# Substitutions in a minibinder against MIS12

The target is the Protein MIS12 homolog from Delphacidae.

Target sequence: MDEQIRRKLTREEYELQFFGFTHTMFNNYVRNLTIQEIKNSVTTLKDNLKRKYSEEIPEEELNFLGDRLLDLYMNSSKVPSSNIEKVIEECISVPDHVLLVEDEAYQRNQFPGVEVDELDKQIQELKCQAVKAKYMEMRLMEELAIIDLTVDLGKKKVNELKKKALVIKQKDKRNKELVDKLEATISSDLV

Starting minibinder: MKIKKIKPKIFLNILKRIEKELNKWFGEFSKNSDDDKSDSFMKLHAKHLPVKIFKSVVKAALKLI

Predicted starting complex, target first:
Amino acid sequence: MDEQIRRKLTREEYELQFFGFTHTMFNNYVRNLTIQEIKNSVTTLKDNLKRKYSEEIPEEELNFLGDRLLDLYMNSSKVPSSNIEKVIEECISVPDHVLLVEDEAYQRNQFPGVEVDELDKQIQELKCQAVKAKYMEMRLMEELAIIDLTVDLGKKKVNELKKKALVIKQKDKRNKELVDKLEATISSDLV
Amino acid sequence: MKIKKIKPKIFLNILKRIEKELNKWFGEFSKNSDDDKSDSFMKLHAKHLPVKIFKSVVKAALKLI
Repeated sequence: MDEQIRRKLTREEYELQFFGFTHTMFNNYVRNLTIQEIKNSVTTLKDNLKRKYSEEIPEEELNFLGDRLLDLYMNSSKVPSSNIEKVIEECISVPDHVLLVEDEAYQRNQFPGVEVDELDKQIQELKCQAVKAKYMEMRLMEELAIIDLTVDLGKKKVNELKKKALVIKQKDKRNKELVDKLEATISSDLV
Repeated sequence: MKIKKIKPKIFLNILKRIEKELNKWFGEFSKNSDDDKSDSFMKLHAKHLPVKIFKSVVKAALKLI
């Protein structure tokens, strides 16, 4: 028991040194962001519907819809949150060959020379520049991936609305007004 | 020697796996609506929510790097 607690504390200390935070801190951050985004999205939807359809939909029904959506999302969140927590715990770890040992320029200075210190400074600056460049490359690739995902989800939504509109035209004119209202509301949320 | 190059790769892997979990979570709301005519509103909303959450998580992760 004490050994397992000590190992866990040691792991989190390495995480703090390497990342500036622990896997526990990151998981709490992601969970809180997820909850806040769900709440904000439901509120935005309610506000858009209220502004556009206040005379057709009583405010009482909009509040009920919002509360229902929020409850539905939160009641279904337990398993996904646990899975995300496991992902974060598994991924926020330092591989053995990267474990933070105080790396110093040992033994590389076996032959003394004044230029060795200056060369070591230049090597460290070049390594820092390489790390910064690689980080910026990865950040740009990530932003491109998010843009691609957003476009793909938008394409899927447009296709779904087209299919629903076709089915409604073929089956029943009664729902045309509702479909038009839903499409307008969803489009304003897409921005 | 401190290796700073691994940090962004770790976060990219985390973000990819979180994205999959978010899509799976909210994708279930789109599939389980056989006779729920009144829930087409929720299905449309749920399809866009994982994108919003994922963007927020990515922004937060980039601030922590």

Every structure here is a computed model, and each statement about binding is a prediction drawn from the modeled interface rather than a measurement.

## Design 1: K55E

With K55E in the binder's second helix, predicted binding is much weaker than for the starting sequence, which serves as the template. Neither the lysine nor the glutamate keeps a steady contact with the target. The binder shifts, and its F26 loses contact with target I38. Reversing a charge can have effects at a distance, but the local contacts do not explain so large a drop. The template keeps K55.

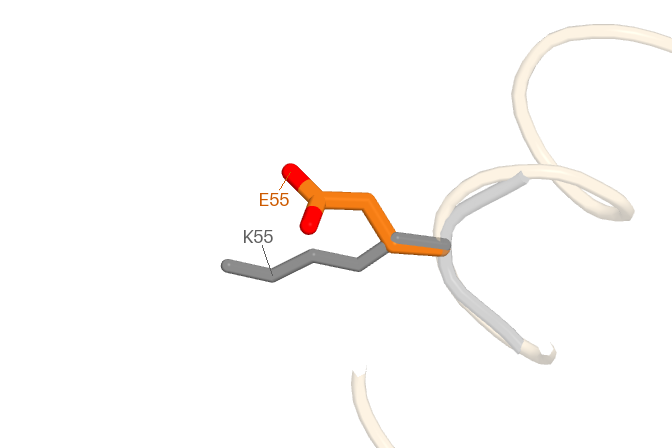
K55E with the old binder laid onto the new pose, the old side chain gray and the new one orange; target residues, blue in these close-ups, are too distant to be drawn here. The close-ups each come from a single predicted structure, whose polar contacts are dashed; the discussion ignores those that don't recur across predictions.

## Design 2: F29Q

F29Q, in the first helix, scores far below the template. The phenylalanine rests against target L72 and Y73, whereas the glutamine only grazes target S76. As the binder moves, its W25 loses target T34 and I38, and its F26 also loses I38, although a few contacts form elsewhere. A polar amide is probably a poor match for this leucine and tyrosine surface, and the ring may also help seat its aromatic neighbors. F29 stays.

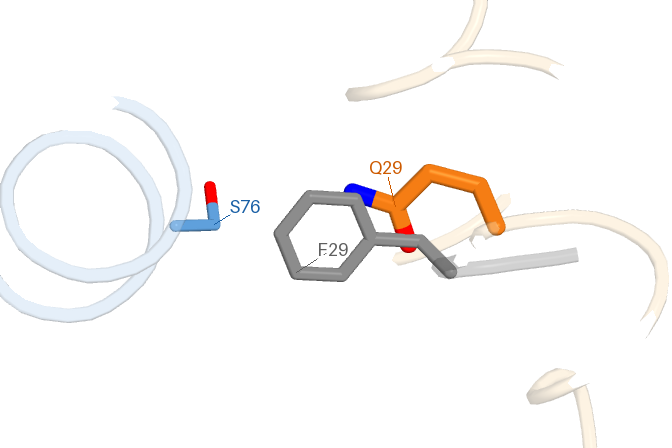
F29Q beside target S76, with the old binder laid onto the new pose.

## Design 3: S38F and A61L

The design carrying S38F and A61L, both in the second helix, is expected to be a stronger binder than the template. Binder S38 only brushes target R68, but F38 lies against L65, R68, L69 and L72. Binder A61 hardly reaches target F26, but L61 packs against both F21 and F26.

Each substitution puts a larger nonpolar side chain next to a hydrophobic patch, which plausibly buries more surface. They arrive together, so neither can take the credit alone. Both are carried into the new template.

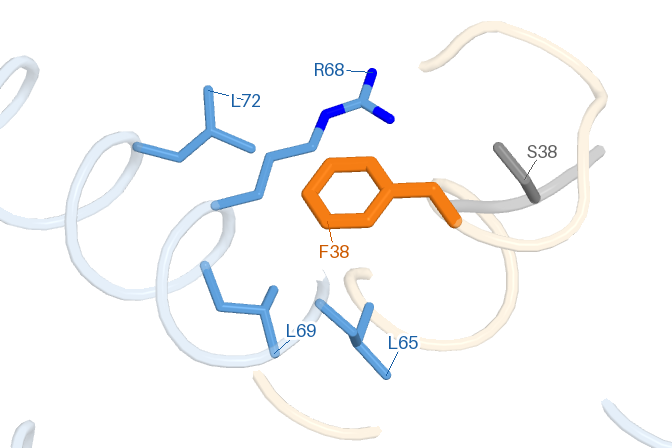
S38F with target L65, R68, L69 and L72, the old binder laid onto the new pose.

## Design 4: F11Q and E21Q

Predicted binding is much weaker when F11Q and E21Q are combined in the first helix. Binder F11 packs against target F19 and F21; Q11 gives up both and hydrogen-bonds to target K127. Binder Q21 does what the glutamate did, hydrogen-bonding to target N83 and touching N83 and I84. The binder's N-terminal contacts also rearrange.

The lost aromatic packing is the more visible change, but this pair cannot show which substitution is responsible. Neither is kept.

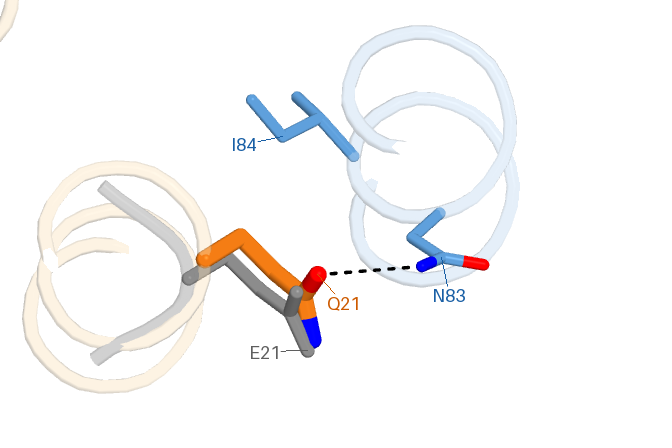
E21Q with target N83 and I84, the old binder laid onto the new pose.

## Design 5: K5H and W25T

Together, K5H and W25T score below the template. Position 5, in the binder's N-terminal loop, has no lasting target contact with either residue. W25, in the first helix, spans target T34, I38, S77 and P80 and hydrogen-bonds to both the side chain and backbone of S76. Threonine retains only P80.

The tryptophan's broad ring and hydrogen bonds look like the costlier loss, although K5H may contribute. The template is unchanged.

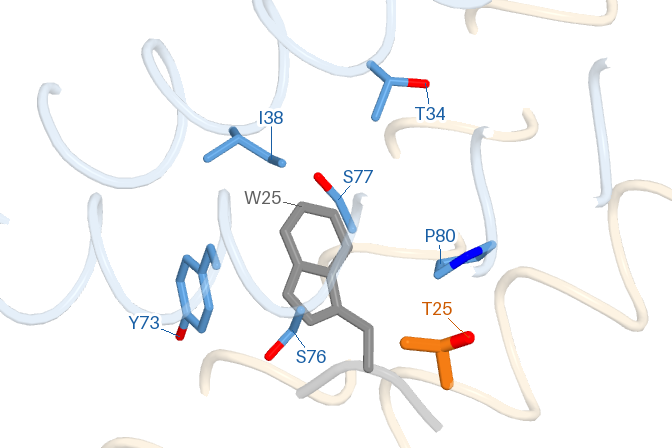
W25T among target T34, I38, Y73, S76, S77 and P80.

## Design 6: L12M

L12M leaves predicted binding about the same. This first-helix leucine has no steady partner on the target, and methionine just skims target K127. Exchanging similar nonpolar residues at the edge of the interface appears to matter little, and L12 remains.

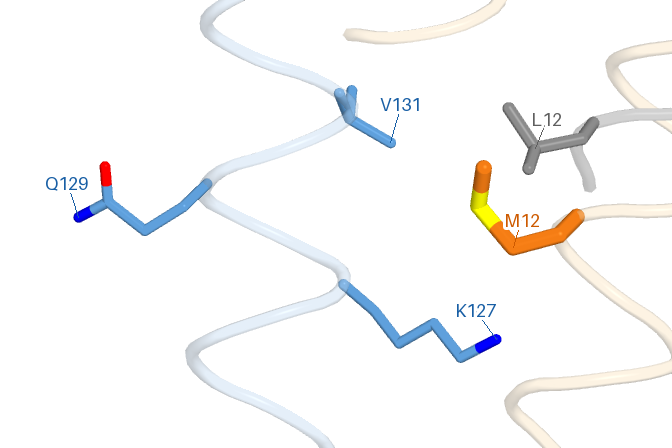
L12M near target K127, Q129 and V131.

## Design 7: N13E

The N13E design scores about level with the template. Asparagine and glutamate each make only glancing contact with target C91 from the first helix. The added negative charge finds no partner, which may be why it brings no benefit. It is not carried forward.

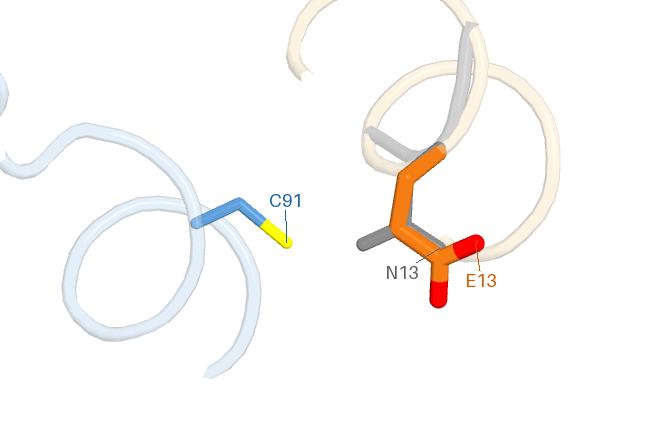
N13E beside target C91, with the old binder laid onto the new pose.

## Design 8: F11Y

With F11Y, the design is expected to bind about as well as the template. Tyrosine packs against target F19 and F21 just as phenylalanine does, and its hydroxyl adds no hydrogen bond to the target. Either ring seems to suit this aromatic patch, which the glutamine in design 4 failed to engage. The template retains F11.

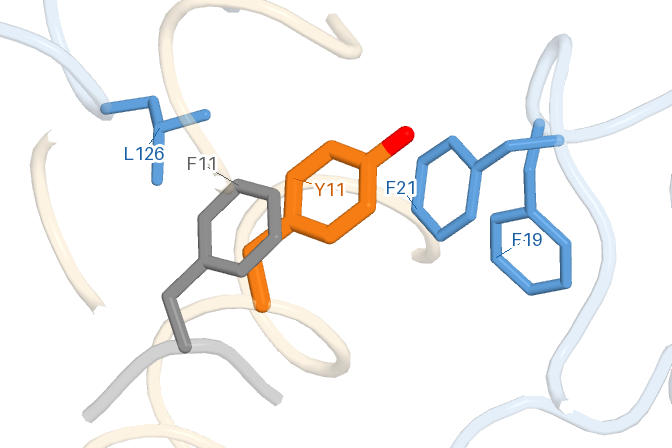
F11Y with target F19, F21 and L126.

## Design 9: W25A

W25A on its own is expected to be a weaker binder. Like threonine, alanine touches only target P80, abandoning T34, I38, S77 and the hydrogen bonds to S76. As in design 5, the binder shifts and its I14 loses target F26 and I88.

With no second substitution involved, the drop can be assigned to position 25. Both small replacements presumably fail to fill the space between the target's helices that the indole occupies. W25 is kept.

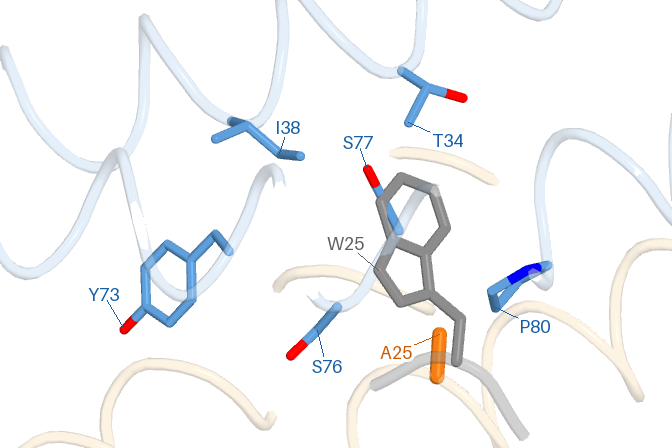
W25A among target T34, I38, Y73, S76, S77 and P80.

## Design 10: E21Q

Predicted binding is essentially unchanged by E21Q alone. The glutamine still touches target I84 but loses both the packing and the hydrogen bond with N83. On this template, then, that bond appears dispensable. The large drop in design 4 more likely comes from F11Q, or from the two substitutions acting together. The template keeps E21.

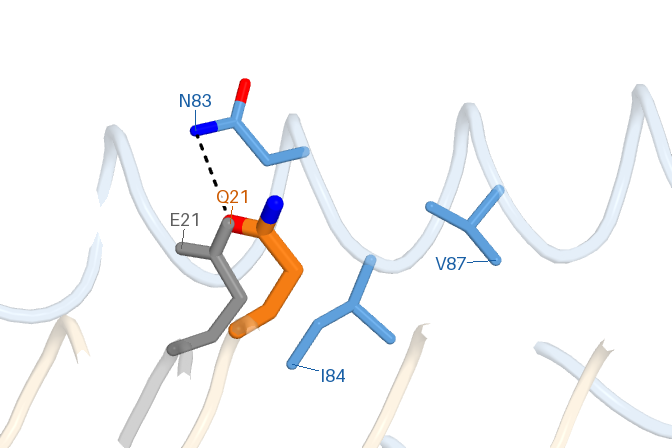
E21Q near target N83, I84 and V87.

## Design 11: I6M

I6M, in the N-terminal loop, scores about the same as the template. The isoleucine contacts target F18 and V98, while the methionine settles against nothing. Losing those contacts at no evident cost suggests that this loop position contributes little in the current pose. The substitution is not adopted.

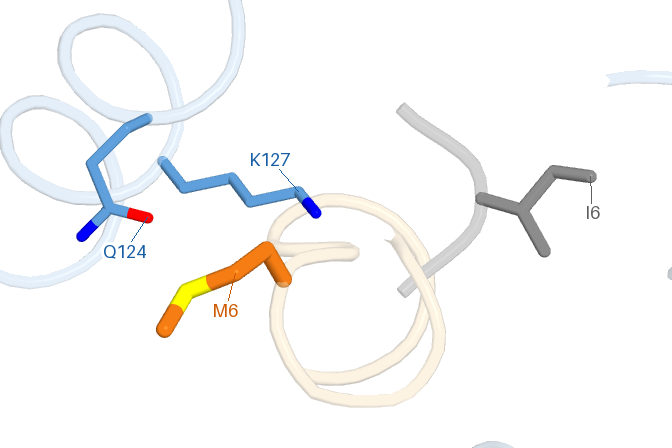
I6M with target Q124 and K127, the old binder laid onto the new pose.

## Design 12: L44V

Shortening a second-helix side chain with L44V makes no real difference to predicted binding. Neither leucine nor valine holds a steady contact with the target here, so there is probably little to gain or lose. L44 stays.

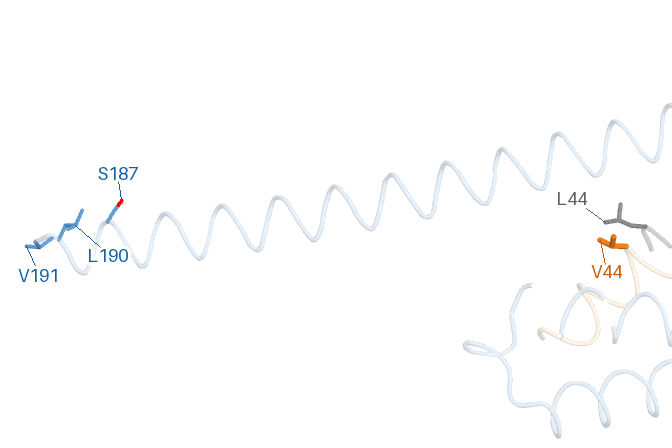
L44V near target S187, L190 and V191.

## Design 13: L12Q and F38L

Pairing L12Q with F38L gives a design that scores below the template. Binder position 12 goes from no steady contact to a faint one with target L119. At position 38, leucine keeps only target R68 and loses L65, L69 and L72. A new hydrogen bond from binder K52 to target S41 does not make up the difference.

Leucine is hydrophobic too, but it seems to lack the reach and flat face needed to cover this patch. That fits design 3, although a cost from L12Q cannot be excluded. Both substitutions are dropped.

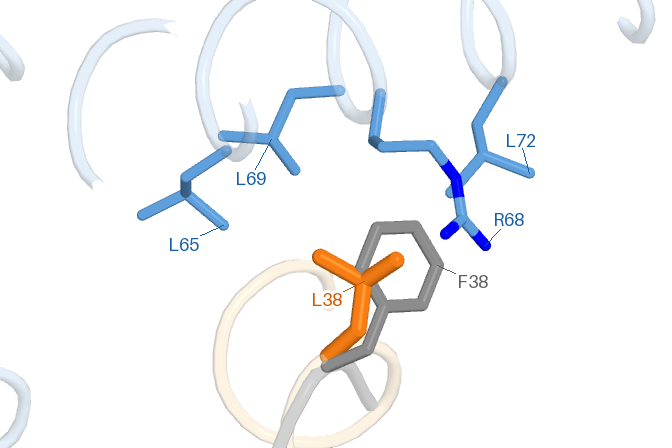
F38L with target L65, R68, L69 and L72, the old binder laid onto the new pose.

## Design 14: S56K

Predicted binding is stronger with S56K in the second helix. The serine touches target L33 and E37 and hydrogen-bonds to E37. Lysine keeps both neighbors, forms a salt bridge with E37, and extends to Q36, adding packing and a hydrogen bond. Its long carbon chain and charged tip appear well matched to a site where a leucine adjoins polar and acidic residues.

The N-terminal region also rearranges. Binder M1 now lies against target F21, M25 and F26, while binder K7 and I10 release target F18 and F19, respectively. Some of the gain may come from this shift. S56K joins the template.

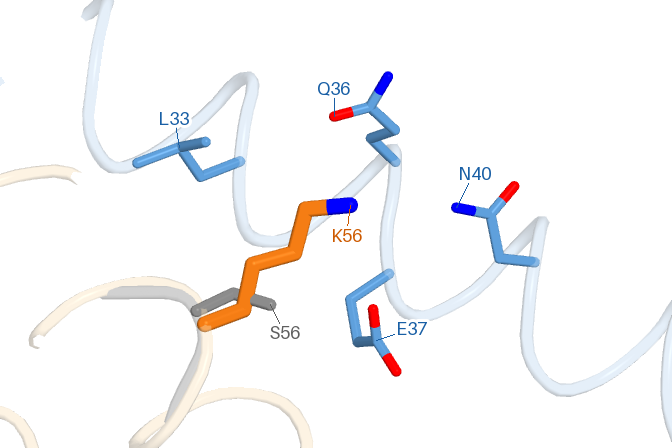
S56K with target L33, Q36, E37 and N40, the old binder laid onto the new pose.

## Design 15: K52R

The K52R design is expected to be a weaker binder than the updated template. Both residues are positive, and both pack against target E37 from the second helix, so the local contacts offer no explanation. Farther away, binder M1 loses its three partners and the earlier K7 and I10 contacts return. That reversal may account for the drop. K52 is retained.

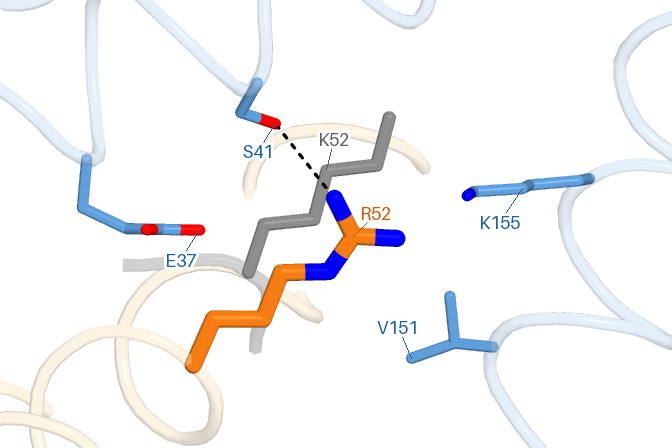
K52R with target E37, S41, V151 and K155.

## Design 16: A60F

A60F, near the end of the second helix, scores below the template. Alanine sits against target Y29 and L33, and phenylalanine keeps those contacts while adding target F26. However, the pose changes and binder M1 again loses target F21, M25 and F26.

The new ring may compete with M1 for the same surface, or crowd a spot that a methyl group already fits. An extra hydrophobic contact need not improve the interface as a whole. A60 stays.

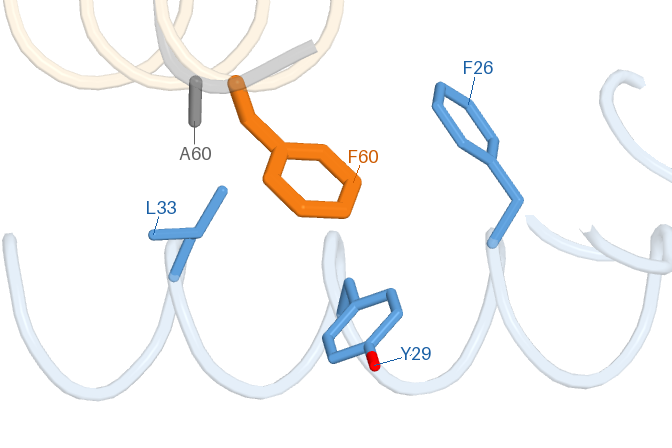
A60F with target F26, Y29 and L33, the old binder laid onto the new pose.

## Design 17: E21Q

On the template that now includes K56, E21Q makes predicted binding much weaker. The glutamine preserves the hydrogen bond to target N83 and the packing with N83 and I84, so its own contacts do not explain the result. The losses lie elsewhere in the shifted pose: binder I6 leaves target F26, binder K52 leaves E37, and binder K56 leaves L33.

The same substitution is neutral in design 10, so its effect seems to depend on the surrounding sequence and pose. E21 is kept.

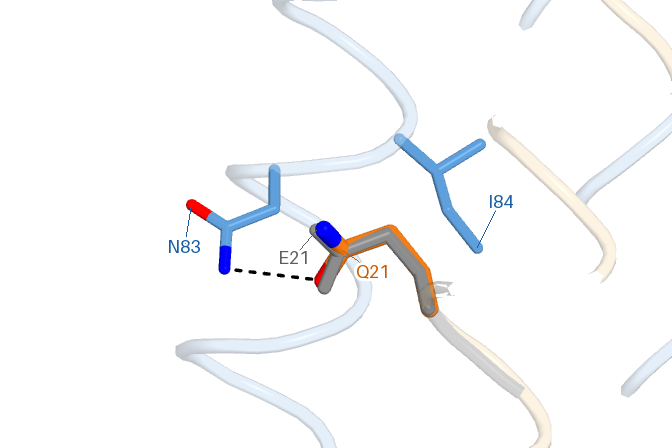
E21Q with target N83 and I84, the old binder laid onto the new pose.

## The resulting minibinder

Design 14 is the best overall. It carries S38F, S56K and A61L, has a confidently modeled interface, and is expected to be a stronger binder than the starting sequence.

Final sequence: MKIKKIKPKIFLNILKRIEKELNKWFGEFSKNSDDDKFDSFMKLHAKHLPVKIFKKVVKALLKLI

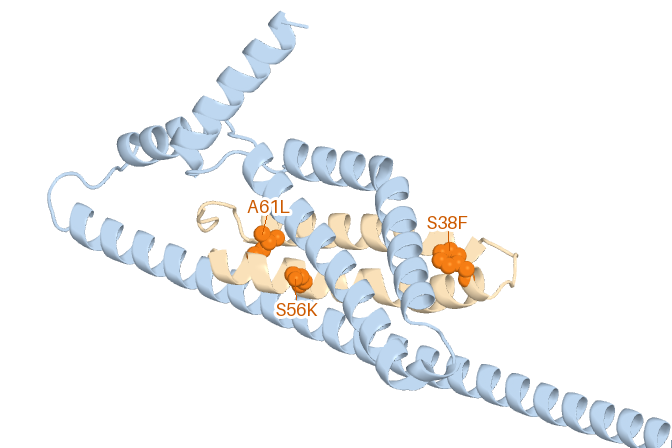
The whole final complex, with the target pale blue, the binder pale orange and the side chains that differ from the start as orange spheres.

## What this target wants from a binder

The predictions favor large aromatic side chains along the target's helices. Binder W25 bridges target T34, I38 and P80 while hydrogen-bonding to S76, and binder F29 covers target L72 and Y73. Binder F38 covers target L65, L69 and L72, though its benefit is seen only alongside other substitutions.

Around target F21, F26 and Y29, the favored arrangement is nonpolar but selective about size, with the binder's M1 and L61 packing next to a small A60. At binder position 11, phenylalanine and tyrosine do equally well on the template where they are compared.

Among polar contacts, the models favor lysine at binder position 56, within reach of target Q36 and E37. They also favor keeping binder E21, K52 and K55, for reasons the local contacts leave unclear. The substitutions tried singly at binder positions 6, 12, 13 and 44 make little difference.

The predictions argue against shrinking W25, making position 29 polar, putting a bulky ring at position 60, or assuming that a substitution tolerated on one template will be harmless on the next.